Student: The target is the pyridoxamine 5'-phosphate oxidase N-terminal domain-containing protein from Candidatus Nomurabacteria. The binder is a nanobody, with both chains numbered sequentially.
Target sequence: MFMDNKLLKEIITFLKGDKQKLCTVNTVTEDCKPESAFVYYTFDENLNIYFITRAGSRKYQNGLKNPNISFVTFTENPPKTLQLEGTLSVVTDPKAQRELFPELVTLATERNLVPPISQMDTSEVMFMKITPTWVRFGNFELGRNGDMFQEIKIKG
Starting binder sequence: DVQLVESGGGLVQPGGSLRLSCAASGRTSSIKATGWFRQAPGKAREFVVAIRSSGQTIDAVSLEGRFTISRDNAKNTVYLQINSLRPEDTAVYYCASSTRDLPLLAILAGEADYWGQGTLVTVSS

This is the structural model for those sequences.
Amino acid sequence: MFMDNKLLKEIITFLKGDKQKLCTVNTVTEDCKPESAFVYYTFDENLNIYFITRAGSRKYQNGLKNPNISFVTFTENPPKTLQLEGTLSVVTDPKAQRELFPELVTLATERNLVPPISQMDTSEVMFMKITPTWVRFGNFELGRNGDMFQEIKIKG
Amino acid sequence: DVQLVESGGGLVQPGGSLRLSCAASGRTSSIKATGWFRQAPGKAREFVVAIRSSGQTIDAVSLEGRFTISRDNAKNTVYLQINSLRPEDTAVYYCASSTRDLPLLAILAGEADYWGQGTLVTVSS
């Protein structure tokens, strides 16, 4: 009955179409300096962003002290971006970890970055979640005279 | 079933304010989220703002904070306060609700179980 919201379909299409699932995440050090890292990610329909990292990594250690984090990924063809700010947390629920593990590990295995699932030592792997508080989608196909950007704020 | 009735639309001057109401009746305790959408003539329906039963709000930032959602549980009514009205805010405003715990992307896409008939807001020049 109602016309579709094209922007929101574009976000879904963008994220599902991104085969590489590579992004930057940006954390803050204890002395308030920005640090960036590449991670492979997945997402859910609430735009929570999930990635794995080692317990000794800088992004994990920074997140323990300051959970403010940002995320960005993009494509060139078509030229689109997704930016997100949010709060970093650890996924501790074993059921949730089991649901995330195959997707995240498949990406890493395809890149030869980790051994196959049957051989992984998960004792040092931290499952991370970014809960969004702000999201900005950019579609540069629309040009400067169109609505290139749409922004959503999430509070509470 | 749930029934939604919007009210509060009308003709206003630029810079003015309106408060739209979405009164719910029926099985209102089952509502998990209520949102506002708008459709200007010849344009696609767009998301404005939503509130979940938890109190979480989701706002379209392009509206520059001029649109504020609130809820009065005693009256089963959700309000949309629109401040600093502009001619581009002219649209039919729809209230929608869901009894399912819809994820963010479904809410933003306009998925809802129940819809009101809409209330017209006209901002004259």
């Amino acid at each position: 009955m109602f016309m579709d919201n094209k922007l929101l379909k574009e976000i879904i299409t963008f994220l599902k179409g991104d085969k590489q699932k590579l992004c930057t995440v940006n954390t803050v050090t204890e002395d308030c300096k920005p640090e960036s890292a590449f991670v492979y990610y997945t997402f859910d329909e609430n735009l929570n962003i999930y990635f794995i990292t080692r317990a000794g990594s800088r992004k994990y250690q920074n997140g323990l002290k300051n959970p403010n984090i940002s995320f960005v990924t993009f494509t060139e063809n078509p030229p689109k971006t997704l930016q997100l700010e949010g709060t970093l947390s650890v996924v501790t629920d074993p059921k949730a970890q089991r649901e995330l593990f195959p997707e995240l590990v498949t990406l890493a295995t395809e890149r030869n970055l980790v051994p196959p699932i049957s051989q992984m030592d998960t004792s040092e792997v931290m499952f991370m979640k970014i809960t969004p508080t702000w999201v900005r989608f950019g579609n540069f196909e629309l040009g400067r005279n169109g609505d290139m950007f749409q922004e959503i704020k999430i509070k509470g | 079933d749930v029934q939604l009735v919007e009210s509060g639309g009308g003709l206003v001057q630029p810079g003015g304010s309106l408060r739209l109401s979405c009164a719910a009746s029926g099985r209102t305790s089952s509502i998990k989220a209520t949102g506002w959408f708008r459709q200007a003539p010849g344009k696609a329906r767009e998301f404005v703002v939503a509130i979940r039963s938890s109190g979480q709000t989701i706002d379209a930032v392009s509206l520059e904070g001029r649109f504020t959602i609130s809820r009065d549980n005693a009256k089963n009514t959700v309000y949309l306060q629109i401040n600093s009205l502009r001619p581009e805010d002219t649209a039919v405003y729809y209230c929608a609700s869901s009894t399912r715990d819809l994820p963010l992307l479904a809410i933003l896409a306009g998925e809802a179980d129940y819809w009101g008939q809409g209330t017209l807001v006209t901002v004259s020049s």

Tutor: Every structure and every effect on binding discussed here comes from a computer model, so treat them as reasonable guesses, not measurements.

Student: The first candidate puts leucine in place of Gln56 and leucine in place of Ile58. Would the pair be predicted to tighten or loosen the grip on the target?

Tutor: Loosen it, by a large margin in the prediction. Both residues sit in the binder's second binding loop (CDR2), and in the starting design both rest against the target's Ile154, on a strand. With the two leucines, the model no longer settles on a dependable placement, so there are no new contacts to read. Leucine is as greasy as isoleucine but shaped differently, so a poorer fit at position 58 is one possible inference. The pair can't be separated, and the starting design remains the best so far.

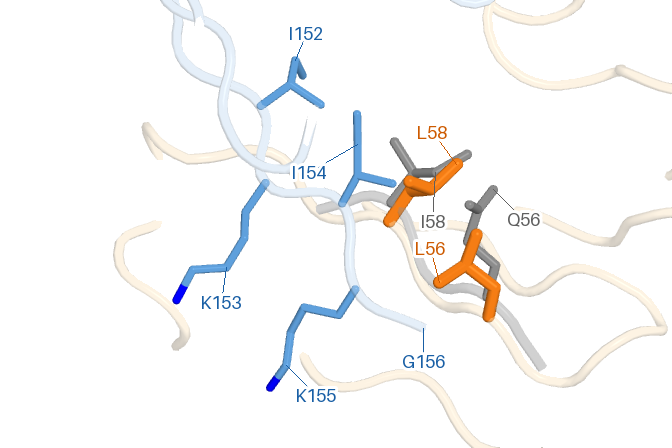
Leucine in place of Gln56 and of Ile58, laid onto the earlier pose near the target's Ile152 to Gly156, with old side chains gray, new ones orange and target residues blue. Dashes in these pictures mark polar contacts in a single prediction; the text counts only contacts that most of the models share.

Student: Next, serine in place of Arg52 together with tyrosine in place of Gln56. Assess whether this damages predicted binding to the target.

Tutor: It does; predicted binding suffers badly. In the best design so far, the binder's Arg52 hydrogen-bonds to the target's Asn46, while Gln56 lies against the target's Ile154. The model finds no reliable pose for the double variant. Serine is much shorter than arginine, so it probably can't reach Asn46 in the same way, but the bulkier Tyr56 could be equally to blame. Neither substitution is kept.

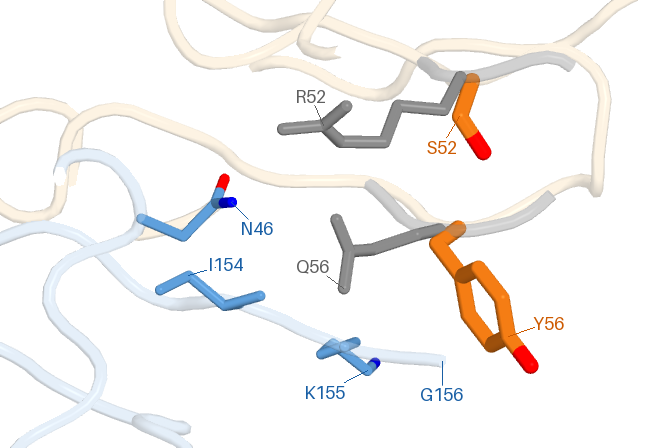
Serine in place of Arg52 and tyrosine in place of Gln56, laid onto the earlier pose, with the target's Asn46, Ile154, Lys155 and Gly156.

Student: What about serine in place of Gly55 and isoleucine in place of Pro103? Identify the impact on the predicted binding strength.

Tutor: Predicted binding strength decreases sharply. Gly55, in CDR2, only grazes the target's Lys155. Pro103, in the third binding loop (CDR3), sits against the target's Glu45. The variant has no trustworthy modelled pose. One inference is that replacing proline, the most rigid residue, lets the loop shift, though the serine at 55 may contribute. The best design so far is unchanged.

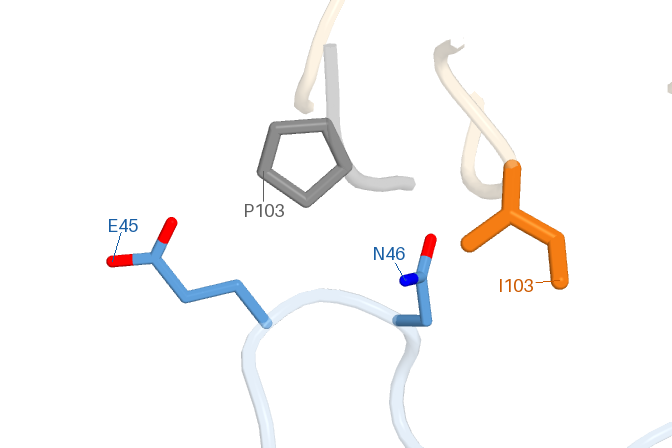
Isoleucine in place of Pro103, laid onto the earlier pose, with the target's Glu45 and Asn46.

Student: Now a single substitution: glutamine in place of Leu104. Choose one label for its predicted effect: beneficial, detrimental or neutral.

Tutor: Detrimental, and strongly so in the prediction. Leu104 is a CDR3 residue whose side chain nestles against the target's Asn46, Leu47 and Ile154, while its backbone hydrogen-bonds to the target's Glu45 and Asn46. With glutamine there, the modelled complex loses any settled arrangement. Glutamine is about as long as leucine but polar, so it likely pays a cost for being buried beside Leu47 and Ile154. Leu104 stays.

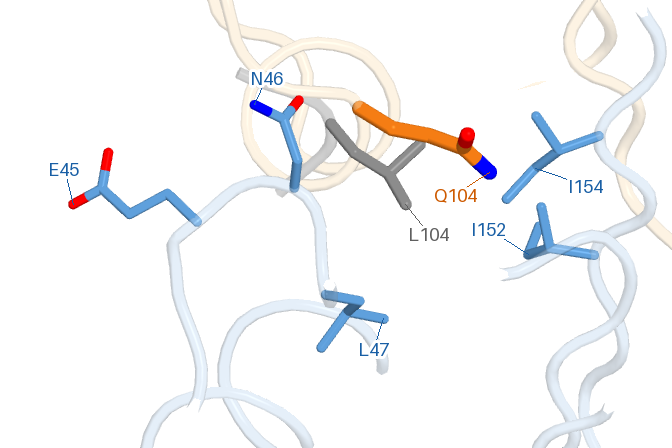
Glutamine in place of Leu104, laid onto the earlier pose, with the target's Glu45, Asn46, Leu47, Ile152 and Ile154.

Student: Further along the same loop, arginine replaces Leu108. What is predicted to happen to affinity for the target?

Tutor: Predicted affinity falls steeply. Leu108 touches the target's Ile152 with its side chain, and its backbone hydrogen-bonds to the target's Asn5. The arginine variant gives no pose worth interpreting. A long, positively charged side chain is probably a poor substitute for a greasy one next to an isoleucine. Leucine is retained.

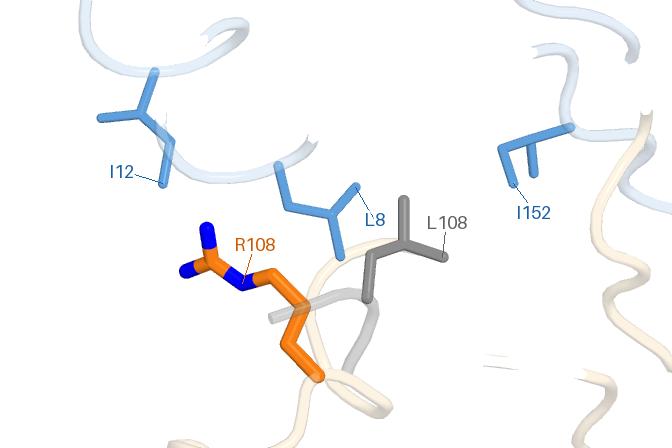
Arginine in place of Leu108, laid onto the earlier pose, with the target's Leu8, Ile12 and Ile152.

Student: Hypothetically, would glutamate in place of Pro103 plus valine in place of Leu104 make this binder worse at binding the target, or better, in the prediction?

Tutor: Much worse, as predicted. Pro103 lies against the target's Glu45, and Leu104 fills the neighbouring patch of Asn46, Leu47 and Ile154. Once both change, the model can't place the binder with any assurance. Glu103 would put a negative charge near the target's own negative Glu45, so repulsion is a fair inference. The smaller valine may also matter, and this candidate doesn't tell them apart. Both original residues remain.

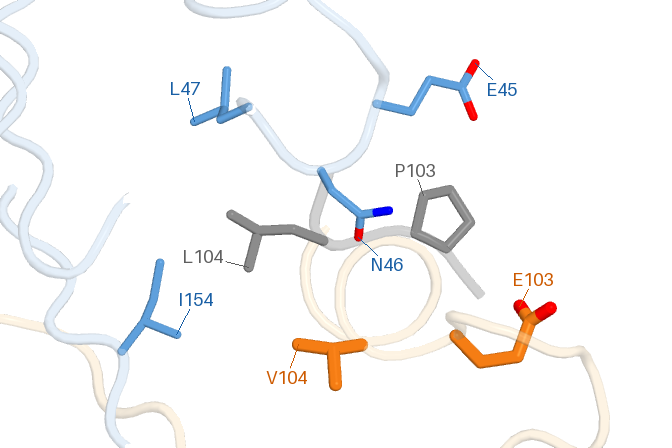
Glutamate in place of Pro103 and valine in place of Leu104, laid onto the earlier pose, with the target's Glu45, Asn46, Leu47 and Ile154.

Student: Consider aspartate in place of Leu104 on its own. Would that be predicted to tighten or loosen the grip?

Tutor: Loosen it, again by a wide predicted margin. The contacts at stake are the same: the leucine side chain against the target's Asn46, Leu47 and Ile154, with backbone hydrogen bonds to Glu45 and Asn46. No dependable pose emerges for the variant. Aspartate is short and charged, so it likely suits that largely greasy patch poorly, much as polar glutamine does. The starting design is still the best so far.

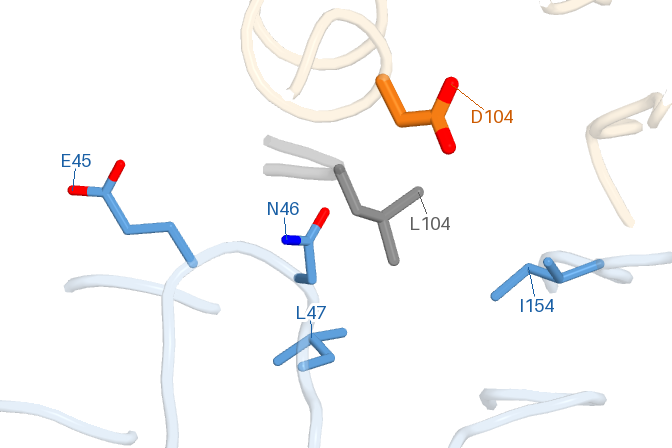
Aspartate in place of Leu104, laid onto the earlier pose, with the target's Glu45, Asn46, Leu47 and Ile154.

Student: Here are two substitutions in different loops: phenylalanine in place of Ser29, in CDR1, and isoleucine in place of Thr57, in CDR2. Does this pair damage predicted binding?

Tutor: It doesn't; predicted binding improves, and plainly. Position 29 has no steady contact with the target before or after. Position 57 pairs backbone to backbone with the target's Lys155, and that pairing survives the change to isoleucine. The listed contacts therefore don't explain the gain, and the pair doesn't show which substitution earns it. Phe29 and Ile57 are both carried forward into the new best design.

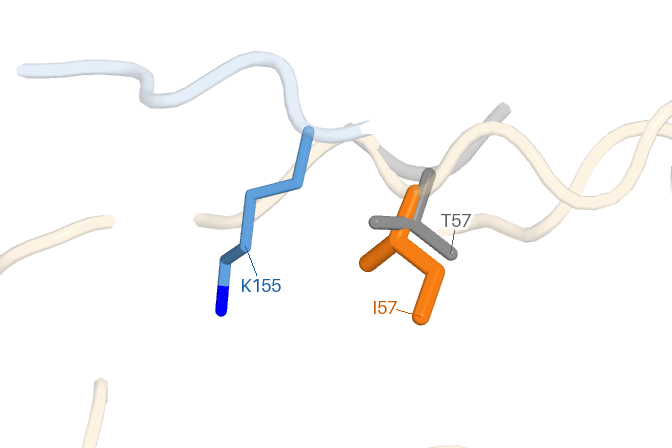
Isoleucine in place of Thr57, with the target's Lys155.

Student: Building on that, glycine replaces Ser30 and asparagine replaces Ser54. Identify the impact on predicted binding strength.

Tutor: Predicted binding strength decreases, though not drastically. Neither position has a steady target contact before or after. The differences appear elsewhere: the binder's Arg52 gains a hydrogen bond to the target's Asn46, while Phe47, in the framework, loses its contact with the target's Ile152. Losing that greasy contact may outweigh the new hydrogen bond, but this is only an inference. Ser30 and Ser54 stay in the best design so far.

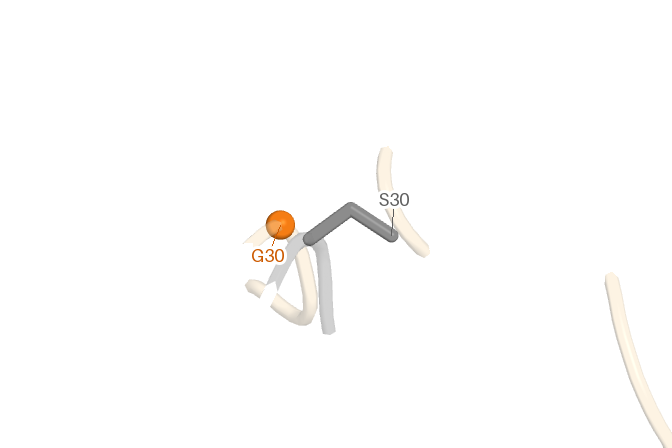
Glycine in place of Ser30, with no target residue close enough to be drawn.

Student: Next comes glutamine in place of Asp59, in CDR2. Which label fits the prediction: beneficial, detrimental or neutral?

Tutor: Beneficial, by a plain margin in the prediction. Asp59 pairs through its backbone with the target's Lys153 and forms a salt bridge with the target's Lys155. Gln59 keeps the backbone pairing but, being uncharged, gives up the salt bridge. Leu104 also loses a backbone hydrogen bond with the target's Glu45. On contacts alone this looks like a loss, so they don't account for the improvement. Gln59 joins Phe29 and Ile57 in the new best design.

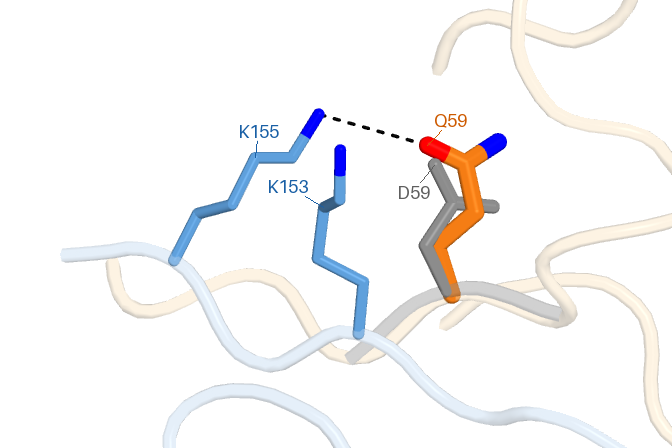
Glutamine in place of Asp59, with the target's Lys153 and Lys155.

Student: Back at position 108, methionine now replaces the leucine. What happens to predicted affinity?

Tutor: Predicted affinity falls a long way. Met108 still touches the target's Ile152, but the backbone hydrogen bond from position 108 to the target's Asn5 disappears. Arg52 picks up a hydrogen bond to the target's Asn46, which evidently doesn't compensate in the model. Methionine is greasy too, so greasiness alone doesn't seem to be enough; its longer, more flexible shape may fit less well. Leu108 is kept.

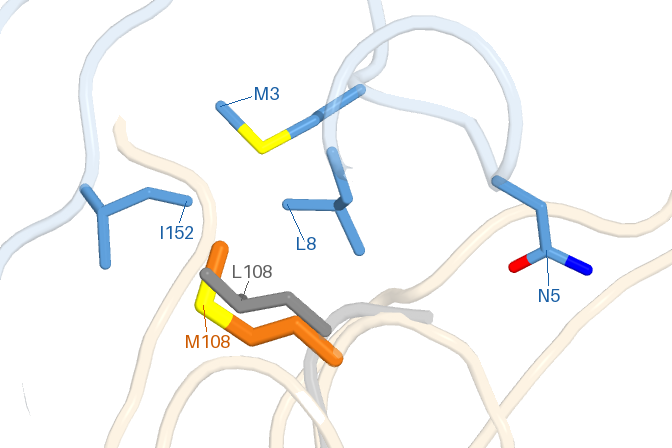
Methionine in place of Leu108, with the target's Met3, Asn5, Leu8 and Ile152.

Student: Suppose threonine returns in place of Ile57, and arginine replaces Leu102 in CDR3. Would the binder be predicted to be worse at binding the target, or better?

Tutor: Much worse, according to the prediction. Ile57 pairs through its backbone with the target's Lys155, while Leu102 has no steady target contact. The combined variant has no reliable modelled pose. Since Thr57 is tolerated in the starting design, Arg102 may be an important part of the problem, but that remains an inference from a paired change. The best design so far keeps Ile57 and Leu102.

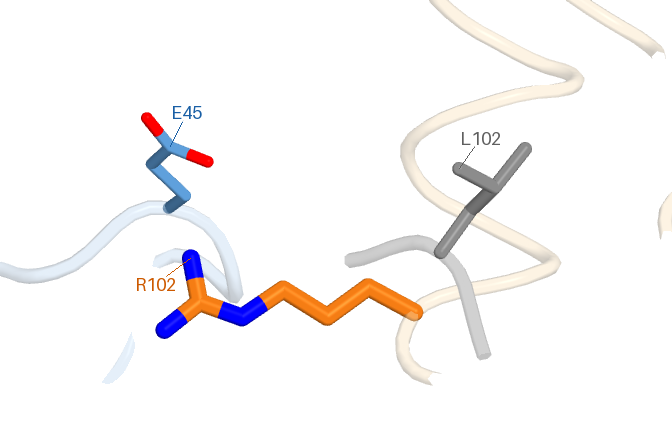
Arginine in place of Leu102, laid onto the earlier pose, with the target's Glu45.

Student: Two more CDR3 changes: phenylalanine in place of Pro103 and lysine in place of Ala109. Is the predicted grip tighter or looser?

Tutor: Looser, and greatly so in the prediction. Pro103 sits against the target's Glu45, and Ala109 against the target's Leu8, on a helix. The model offers no firm placement for the variant. Lysine is long and charged where alanine is small and greasy, so it probably sits badly by Leu8. Phe103 could be just as responsible. Neither change is adopted.

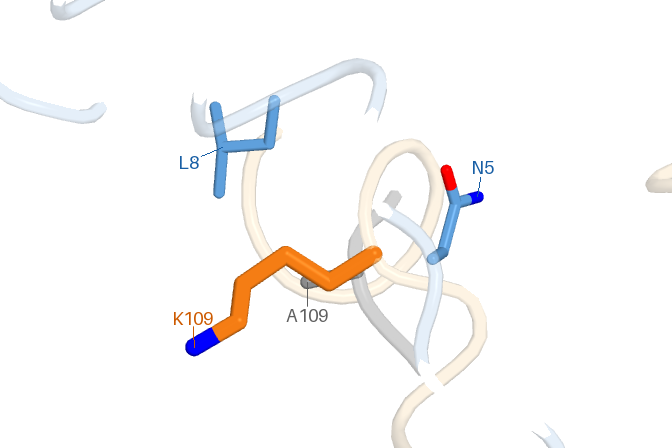
Lysine in place of Ala109, with the target's Asn5 and Leu8.

Student: Valine in place of Gln56, alone this time. Assess whether it damages predicted binding.

Tutor: It doesn't; predicted binding is about the same. Gln56 rests on the target's Ile154, whereas the shorter Val56 only lightly brushes Ile154, Lys155 and Gly156. Ile58 also loses its contact with Ile154, and Leu108 loses its backbone hydrogen bond to the target's Asn5. Those losses would suggest a weaker design, so the contacts don't explain the steady result. With no predicted gain, Gln56 remains.

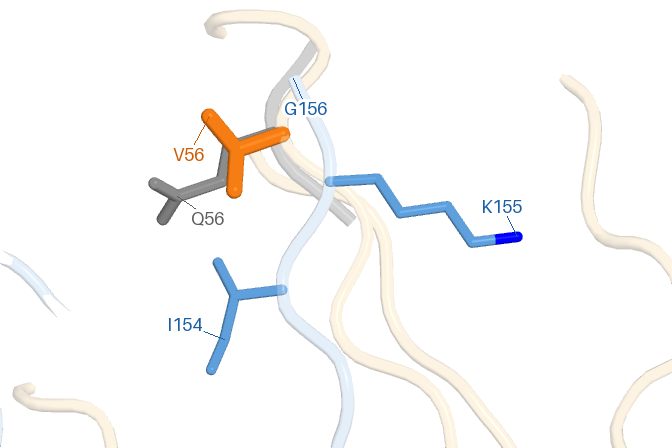
Valine in place of Gln56, with the target's Ile154, Lys155 and Gly156.

Student: Then proline in place of Gly55 and aspartate in place of Ile58. What is the impact on predicted binding strength?

Tutor: Predicted binding strength drops heavily. Gly55 makes only light contact with the target's Lys155, but Ile58 lies directly against the target's Ile154. The model can't settle the variant in place. A charged aspartate is likely unwelcome beside that isoleucine, though the stiff proline next door in the loop may share the blame. Gly55 and Ile58 stay.

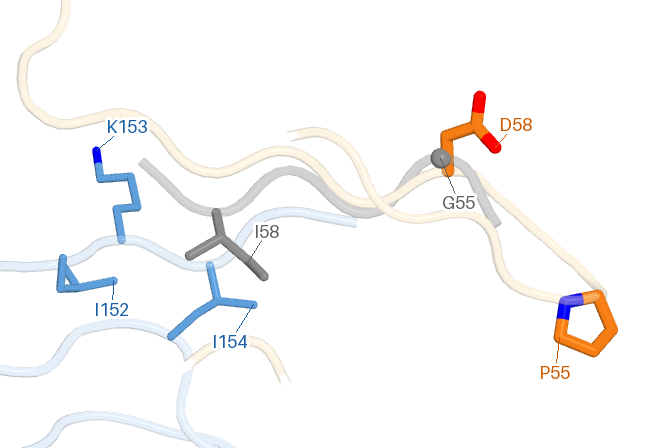
Proline in place of Gly55 and aspartate in place of Ile58, laid onto the earlier pose, with the target's Ile152, Lys153 and Ile154.

Student: Now aspartate goes back in place of Gln59, and asparagine replaces Ala109. Beneficial, detrimental or neutral, in the prediction?

Tutor: Detrimental, with a large predicted loss. Position 59 keeps its backbone pairing with the target's Lys153 either way. At 109, asparagine merely skims the target's Leu8, where alanine makes fuller contact. Asparagine's polarity probably suits Leu8 less well. The return of Asp59 may add to the loss, but the pair can't apportion it. Gln59 and Ala109 hold their places.

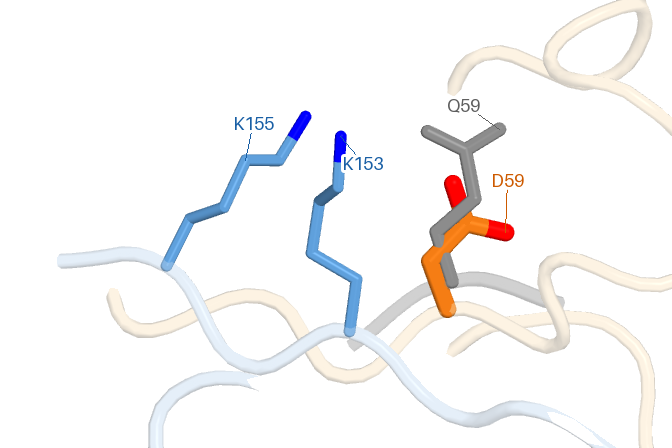
Aspartate in place of Gln59, with the target's Lys153 and Lys155.

Student: What happens to predicted affinity when alanine replaces Ile57?

Tutor: Predicted affinity falls, by a plain rather than a large amount. The backbone pairing with the target's Lys155 is intact, but Leu108 loses its backbone hydrogen bond to the target's Asn5. Because this is a single substitution, it shows that the side chain at 57 matters in the model. Alanine is much smaller than isoleucine, so lost bulk is the likely reason. Ile57 stays.

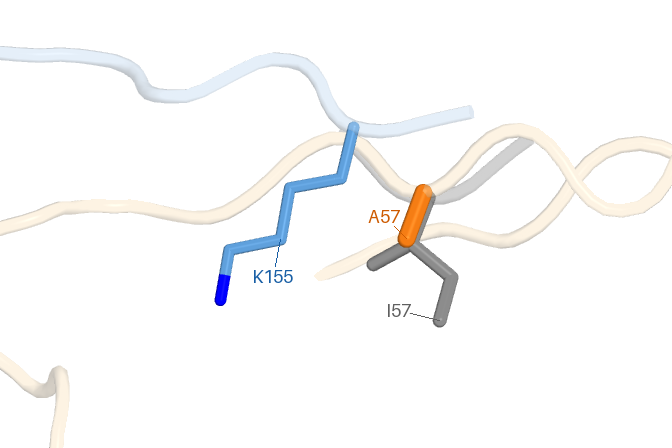
Alanine in place of Ile57, with the target's Lys155.

Student: And asparagine in place of Pro103, with nothing else altered? Would the binder be predicted to do worse or better?

Tutor: Much worse, in the prediction. Yet Asn103 still touches the target's Glu45 and even adds a hydrogen bond to it, so the contacts don't explain the loss. Asparagine is more flexible than proline, and a less rigid loop is a possible reason. Pro103 is kept.

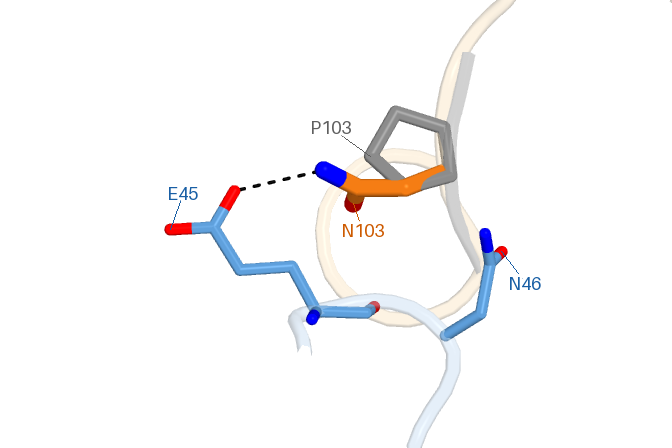
Asparagine in place of Pro103, with the target's Glu45 and Asn46.

Student: Which design stands as the overall best, then?

Tutor: The one with phenylalanine in place of Ser29, isoleucine in place of Thr57 and glutamine in place of Asp59. It is predicted to bind far better than the starting design, and its modelled interface carries moderate confidence.
Final binder sequence: DVQLVESGGGLVQPGGSLRLSCAASGRTFSIKATGWFRQAPGKAREFVVAIRSSGQIIQAVSLEGRFTISRDNAKNTVYLQINSLRPEDTAVYYCASSTRDLPLLAILAGEADYWGQGTLVTVSS

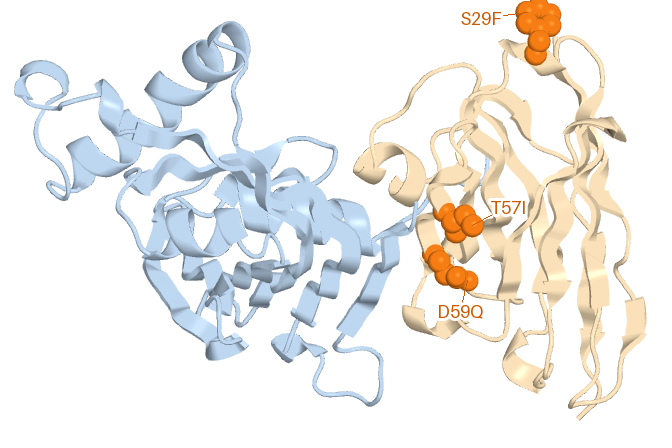
The whole final complex, with the target pale blue, the binder pale orange and the side chains that differ from the start shown as orange spheres.

Student: What does this target want from a binder?

Tutor: The predictions favor a greasy CDR3 held in a precise shape. Leu104 covers the target's Asn46, Leu47 and Ile154, and polar glutamine or charged aspartate there is predicted to be very costly. Leu108 meets Ile152, and neither arginine nor even methionine replaces it well. Leu105 reaches Leu8, Ile11, Ile12, Glu45 and Leu47 in the final model, but no substitution tests it. Pro103, beside Glu45, looks best left alone: asparagine fails there by itself, and isoleucine, glutamate and phenylalanine fail in pairs. Ala109, near Leu8, seems to want to stay small and greasy, though lysine and asparagine are tried only alongside other changes.

In CDR2, the backbones of residues 57 and 59 pair with the target's Lys155 and Lys153. The predictions favor a bulky, greasy isoleucine at 57 over alanine, and an uncharged glutamine at 59 over aspartate, even at the cost of a salt bridge. Ile58, against Ile154, is best kept, although the evidence comes only from paired changes. Position 56 is more forgiving, since valine does about as well as glutamine. The framework's Val61 and Glu64 also engage the strand through Glu151, Ile152 and Lys153, but they go untested.

So the predictions advise against putting charge or polarity into the greasy CDR3 contacts, and against loosening Pro103. They also warn against judging by contact lists alone: an added hydrogen bond can accompany a worse prediction, and a lost salt bridge a better one.